The site on this peroxiredoxin from Mucilaginibacter conchicola poses a mixed chemical problem. An exposed strand edge offers backbone hydrogen bonds, while neighboring helices present hydrophobic side chains among polar and charged ones. A 63-residue minibinder has to accommodate both surfaces.

Target sequence: MHNLNIINQIAESPVTNLELLCSGSAELRGEKEWRIRSTSGSPLFFVSDNFLEADVANPLQLIAAAWSASFISAVQIYCDYYRIGLPTPAAADAEIDLIMHYTGLRMAARLNVILQGISFEEANALVISAQHTCAYSKMLQKNIDVDINVVI

Starting binder: SSMTVEEADAALELMLIYSVLRYGIPVEIRIYRDKETGEVDFRSSNNDPDLVRDLRELLDAMQ

Modelled complex:
């Protein structure tokens, strides 16, 4: 159970002109388990034993890292759904670049999903399913060209 | 910004995941739209200046 005492209080100035679009939380549930919740989404668990060390990482690198982690979480969900065992944990390498277009500055994104020890058919099913579930791809595609590749 | 609720929810989830990966801290985040200007912004239960700066950059990049 969460209450306002667990969270450094969100300061509420007068909010007469503000419309709440969504809210959510990240909670540590045990030593390596995190639970992500939002008002419109299902709870998402992931286990992270790796934190970013970004002394001077630019924002694009941080977005790329967050995106890859989200995608891997979706892959794990579909591993369970399709009953696909991964001998080696799934991994992803993400890269986001700035590109000049006629319409202005845009971002381009590439994601390599590494799924060792399974068939190409199984890997494709996981990636296709994760793409459909990852609302982040649709949101990013508003201004981003997205390219997702599978490496077996 | 013209961000939809669906887009805001996706941004929210990325911001939450980022907070875990970069800082490893519990956090609550709320995303608001100013009804008069349409500007989208957020509030966080953790007001660490580095976290807030990073989250603002992330949200701005997704608009």
């Amino acid at each position: 159970m969460h209450n306002l005492n667990i969270i450094n209080q969100i300061a509420e100035s007068p909010v007469t002109n503000l419309e709440l679009l969504c809210s959510g939380s990240a909670e540590l549930r045990g030593e390596k388990e995190w639970r992500i919740r939002s008002t419109s989404g299902s709870p998402l668990f992931f286990v992270s034993d790796n934190f970013l060390e970004a002394d001077v990482a630019n924002p694009l690198q941080l977005i790329a890292a967050a995106w890859s982690a989200s995608f891997i979480s979706a892959v794990q969900i579909y591993c369970d759904y399709y009953r696909i065992g991964l001998p080696t944990p799934a991994a992803a390498d993400a890269e986001i670049d700035l590109i000049m277009h006629y319409t202005g500055l845009r971002m381009a994104a590439r994601l390599n999903v590494i799924l060792q020890g399974i068939s190409f058919e199984e890997a494709n099913a996981l990636v296709i399913s994760a793409q459909h579930t990852c609302a982040y791809s649709k949101m990013l595609q508003k201004n981003i060209d997205v390219d997702i590749n599978v490496v077996i | 910004s013209s961000m939809t609720v669906e887009e805001a929810d996706a941004a929210l989830e990325l911001m939450l995941i980022y907070s875990v990966l970069r800082y490893g801290i519990p956090v609550e985040i709320r995303i608001y739209r100013d009804k008069e200007t349409g500007e989208v912004d957020f509030r966080s239960s953790n007001n660490d200046p580095d976290l807030v700066r990073d989250l603002r950059e992330l949200l701005d990049a997704m608009q």

Every structure described here, like every gain, loss or tie in binding, is a computational estimate and not a measurement. Each trial mutates the parent sequence, the best binder so far, and is compared with it. Residues belong to the binder unless identified as the target's.

## Trial 1: L12F

L12, in the first helix, rests against target strand residues C22 and S23. Variant L12F is predicted to behave as a severely compromised binder and is dropped. No reliable binding pose emerges, possibly because a rigid ring fits poorly so close to the strand.

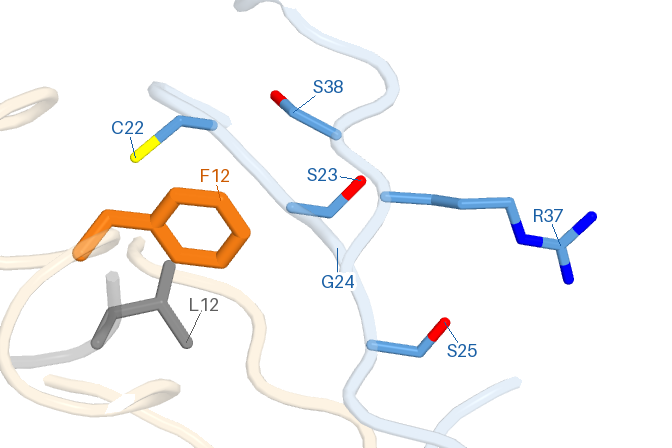
L12F near target C22 and S23, with the old side chain gray, the new one orange and target residues blue. Dashes in these pictures mark polar contacts in a single prediction; the text goes by what most predictions agree on, which may be fewer bonds.

## Trial 2: I17L, S44V

I17, in the first helix, contacts target F46; S44, in the second strand, grazes target I10. The sequence containing both mutations is modelled to bind with about unchanged tightness, so the parent stays. L17 additionally reaches target I36 and A66, but V44 finds no steady partner and some packing on target I10 and L52 disappears. Gains and losses may cancel.

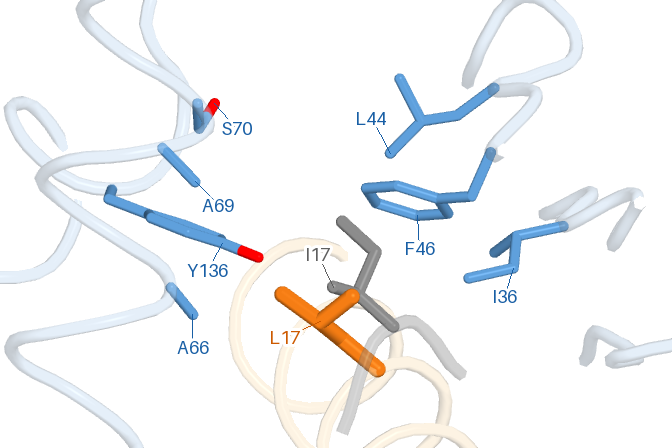
I17L with target I36, F46 and A66.

## Trial 3: E28R

E28, in the first strand, lies against target I10. Predicted binding of the E28R variant is on par with the parent's, and the mutation is not kept. R28 only brushes target G24 and S25, suggesting that charge matters little here.

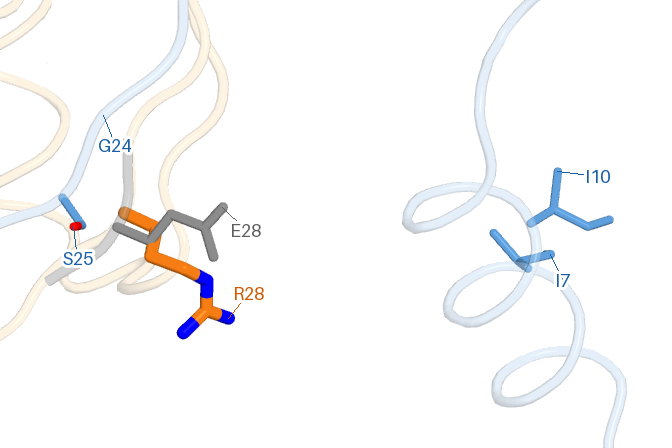
E28R with target I10, G24 and S25.

## Trial 4: L12Y, I29S, Y32I

L12 contacts target C22 and S23. In the first strand, I29 pairs its backbone with target G24, and Y32 covers target L18, E19 and L20. This variant behaves as a much poorer binder in the prediction and is discarded. It has no dependable pose. A ring at position 12 may suffice to explain this, as in trial 1, though the strand mutations also remove hydrophobic bulk.

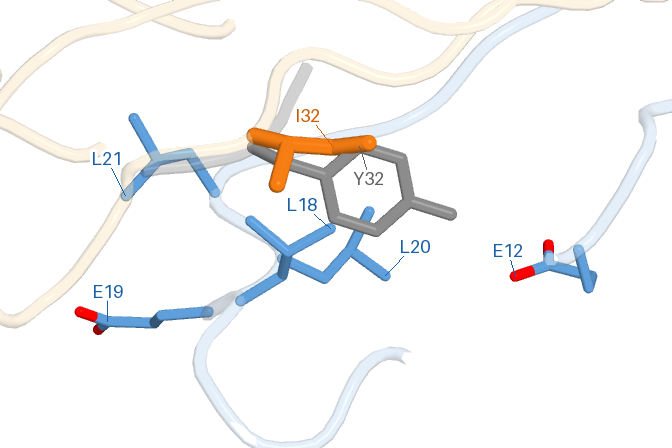
Y32I laid onto the earlier design's pose, beside target L18, E19 and L20.

## Trial 5: I17A

I17 sits against target F46. The sequence containing I17A is predicted to bind more tightly and becomes the parent. A17 now contacts target P59, E7 forms a salt bridge with target K138, and Y18 reaches target L105, while L21 leaves target L52. The small methyl group probably lets the helix settle differently, in a way that isoleucine and leucine do not.

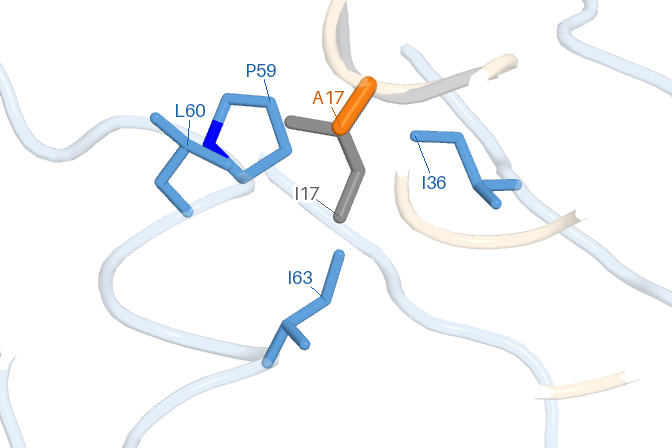
I17A with target P59, L60 and I63, the old binder laid onto the new pose.

## Trial 6: E7Q, Y18I, L58V

E7 pairs with target K138, Y18 contacts target L98 and L105, and L58, in the second helix, also meets target L105. Computed binding of this variant is far weaker, so the parent stands. None of the new residues holds a steady contact. Lost charge and shorter hydrophobic side chains are both plausible causes, but cannot be separated.

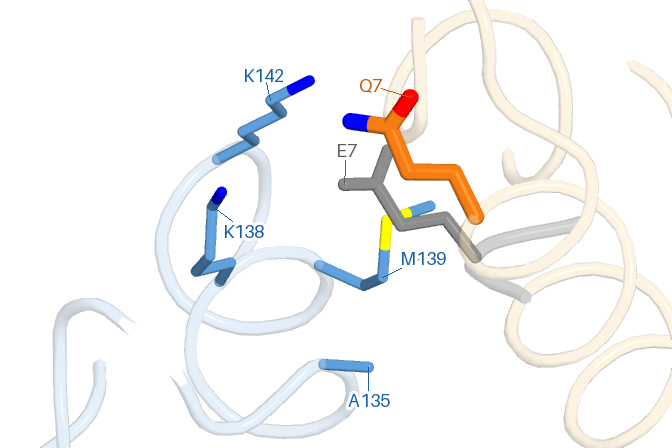
E7Q with target A135, K138, M139 and K142.

## Trial 7: L16W, E28Q, M62W

L16, in the first helix, lies over target G24, S25, A26 and I36. E28 skims target G24 and S25, and M62, in the second helix, contacts target M107 and M139. The variant is expected to be a badly compromised binder and is set aside. Its pose is uncertain. Since position 28 tolerated arginine, crowding by either tryptophan seems the likelier cause.

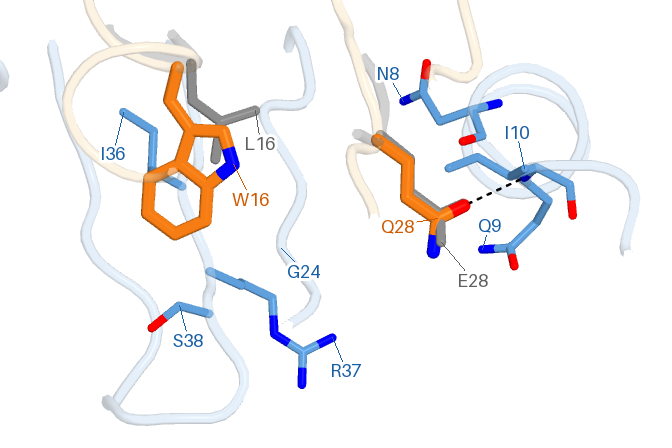
L16W and E28Q with target I10, G24 and I36.

## Trial 8: L12M, A61N

L12 now contacts target C22, S23 and S38; A61, in the second helix, hydrogen-bonds through its backbone to target N143. The sequence containing L12M and A61N binds more tightly in the model, and both mutations carry forward. M12 trades target S38 for G24, D9 gains packing on target C22, and N61 keeps the backbone bond. Flexible methionine may follow the strand better than a ring can, although neither mutation is tested alone.

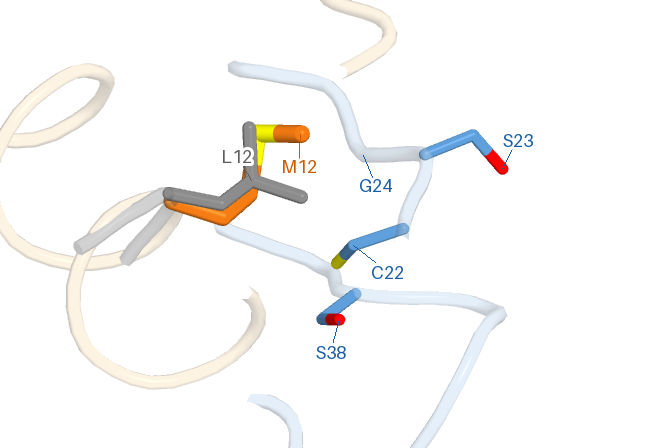
L12M with target C22, S23, G24 and S38.

## Trial 9: L16M, I25P

L16 spans target G24 to A26 and I36, while loop residue I25 hardly reaches target W34. Predicted binding of this variant falls far below the parent's, and it is dropped. P25 spreads over target A26, E27, L28 and W34, but M16 loses target I36, and E7 loses packing on target A135 and K138. Proline's constrained backbone or the altered fit at position 16 may outweigh the new loop contacts.

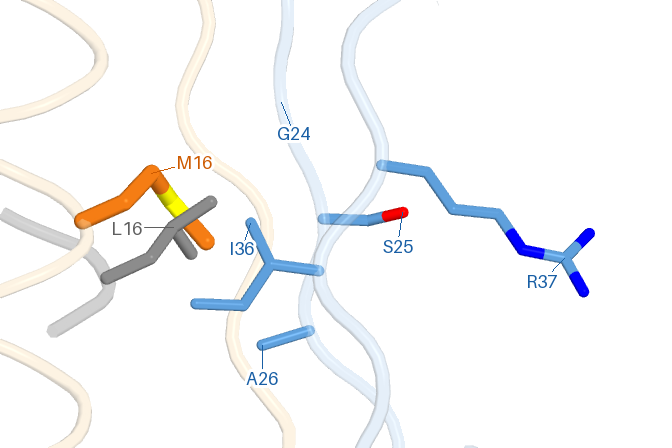
L16M with target G24, S25, A26 and I36.

## Trial 10: L16F, L21I

L16 covers target G24 to A26 and I36; L21, further along the helix, contacts target P59 and L60. This variant is modelled as a poorer binder and is not retained. Both replacements keep the same partners, so the contacts offer little explanation. Ring size or isoleucine's lower helix propensity could contribute.

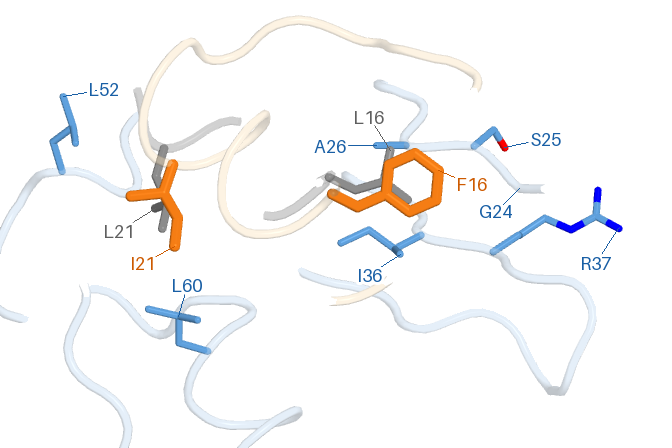
L16F and L21I with target A26, I36 and L60.

## Trial 11: E7L, E36R

E7 contacts target A135 and forms a salt bridge with target K138; loop residue E36 hydrogen-bonds to target N17. The sequence containing both mutations is predicted to bind much more loosely, leaving the parent in place. L7 retains only target A135, and R36 loses the hydrogen bond. Together with trial 6, this suggests that an acid suits position 7, though neither trial isolates it.

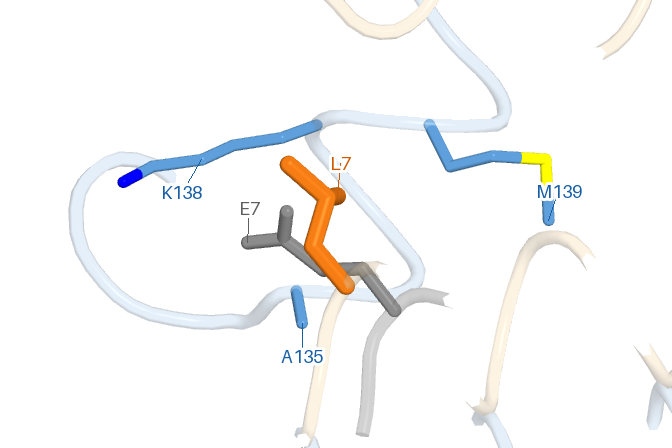
E7L with target A135, K138 and M139.

## Trial 12: I25V, N61M, M62L

I25 grazes target W34, N61 makes a backbone hydrogen bond to target N143, and M62 contacts target M107 and M139. This variant's computed binding is stronger, and it becomes the parent. V25 and L62 keep their predecessors' partners. M61 preserves the hydrogen bond and adds packing on target L105 and R106, while E7 gains a salt bridge with target K142. Methionine's longer nonpolar reach is a plausible contributor, but the gain belongs to the combination.

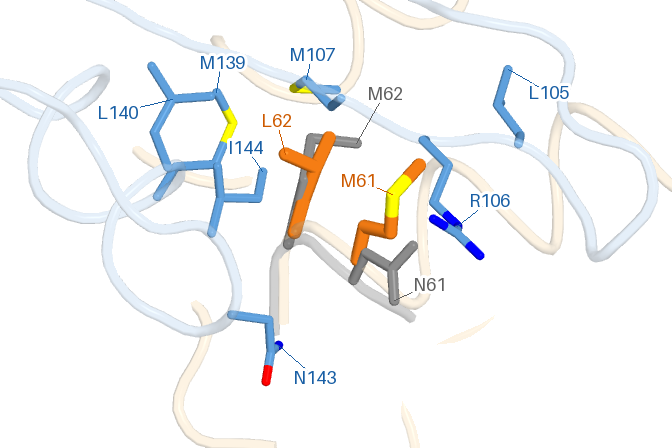
N61M and M62L with target L105, R106, M107, M139 and N143.

## Trial 13: E13D, L16I

E13, in the first helix, contacts target I63 and hydrogen-bonds to target Y136; L16 covers target G24 to A26 and I36. The variant is predicted to be a greatly weakened binder and is discarded. Both positions keep their partners, leaving the size of the loss unexplained. Aspartate and isoleucine each favor helices less than the residues they replace, which may matter.

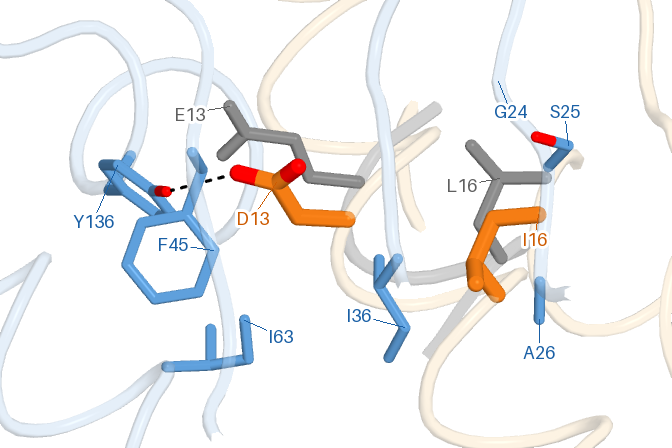
L16I and E13D with target A26, I36, I63 and Y136.

## Trial 14: L16F, Y32F, D54N

L16 contacts target G24 to A26 and I36, Y32 lies on target L18 and L20, and D54, in the second helix, skims target M100 and L105. The sequence containing these mutations is expected to bind about as tightly as the parent, which stays. F16 and F32 retain those partners, and N54 brushes only target L105. Position 16 can apparently accept phenylalanine, shifting suspicion in trial 10 toward L21I, although the backgrounds differ.

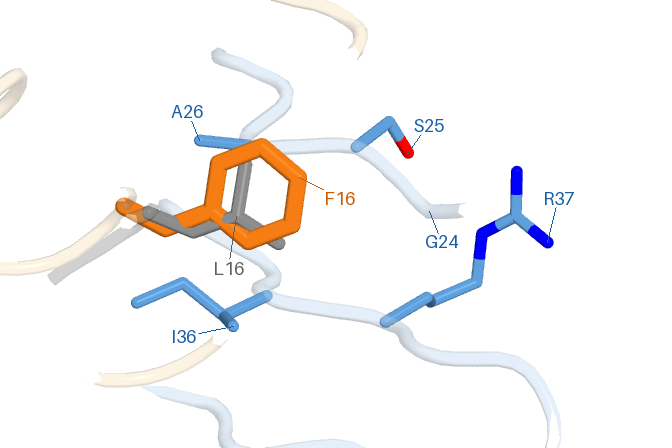
L16F with target G24, S25, A26 and I36.

## Trial 15: E13Q, V20L, R33L

E13 meets target I63 and Y136, and V20, in the same helix, contacts target W34 and F51. R33, in the first strand, touches target L21 and binds target E19 through both backbone and salt bridge. Modelled binding of this variant is weaker, so it is not kept. Q13 holds target Y136 but loses I63, L20 exchanges target F51 for I36, F46 and P59, and L33 keeps the backbone pairing without the salt bridge. The lost charges may cost more than the new packing returns.

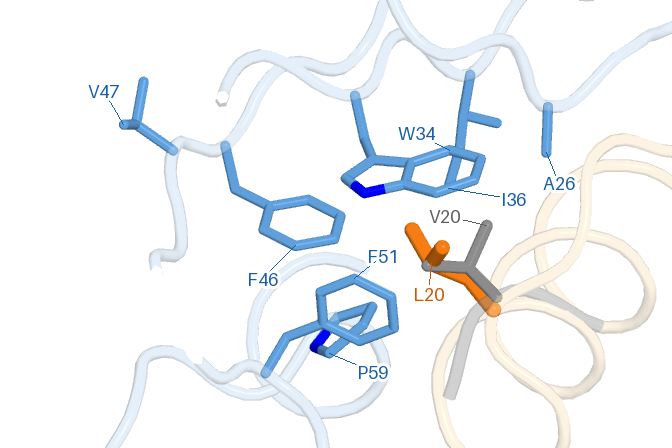
V20L with target W34, I36, F46, F51 and P59.

## Trial 16: N46K, M61A

Loop residue N46 has no steady partner; M61 contacts target L105 and R106 and hydrogen-bonds to target N143. This variant behaves as a far poorer binder in the prediction and is dropped. K46 also finds no partner, while A61 only grazes target K142 and N143. Losing methionine's packing is the likelier cause, though an indirect effect of lysine remains possible.

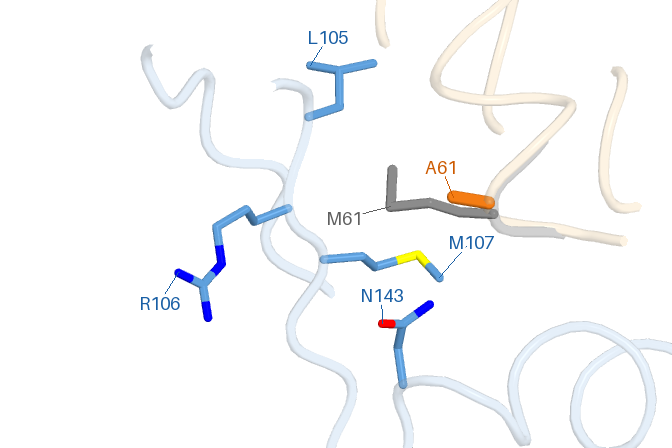
M61A with target L105, R106, M107 and N143.

## What the target wants from a binder

The best design comes from trial 12 and carries L12M, I17A, I25V, A61M and M62L relative to the start. It is predicted to bind far better than the starting binder, with a confidently modelled interface.

Final binder: SSMTVEEADAAMELMLAYSVLRYGVPVEIRIYRDKETGEVDFRSSNNDPDLVRDLRELLDMLQ

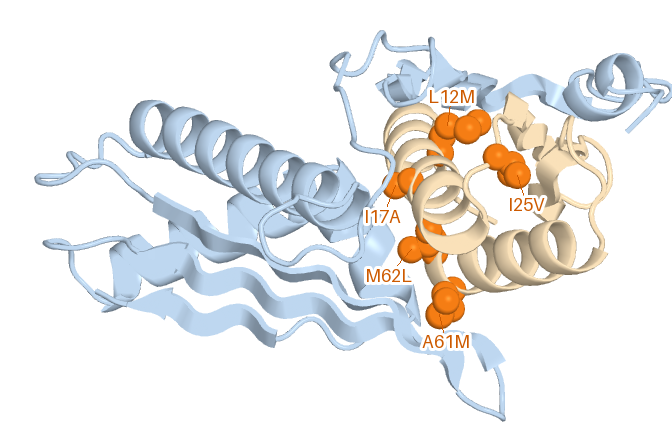
The final complex, with the target pale blue, the binder pale orange and side chains that differ from the start as orange spheres.

The predictions favor a binder whose V27, I29, I31, R33 and K35 pair their backbones with the target's edge between N17 and A26. Against that strand, the first helix does best with flexible methionine at 12 and leucine, or possibly phenylalanine, at 16. Position 17 favors small alanine facing target P59, the only improvement traced to a single mutation. Y18, V20, L21, L58, M61 and L62 supply further hydrophobic packing, with a long side chain apparently preferred at 61.

The favored designs also keep their polar partnerships: acidic E7 with target K138 and K142, D9 with target S38 and S40, E13 with target Y136, and basic R30 and R33 with target E12 and E19. The models argue against aromatic rings at 12. On the weaker evidence of combined mutations, they also discourage tryptophan at 16 or 62, methionine or isoleucine at 16, shorter side chains at 13, 18, 58 or 61, and removing the charge at 7, 13 or 33.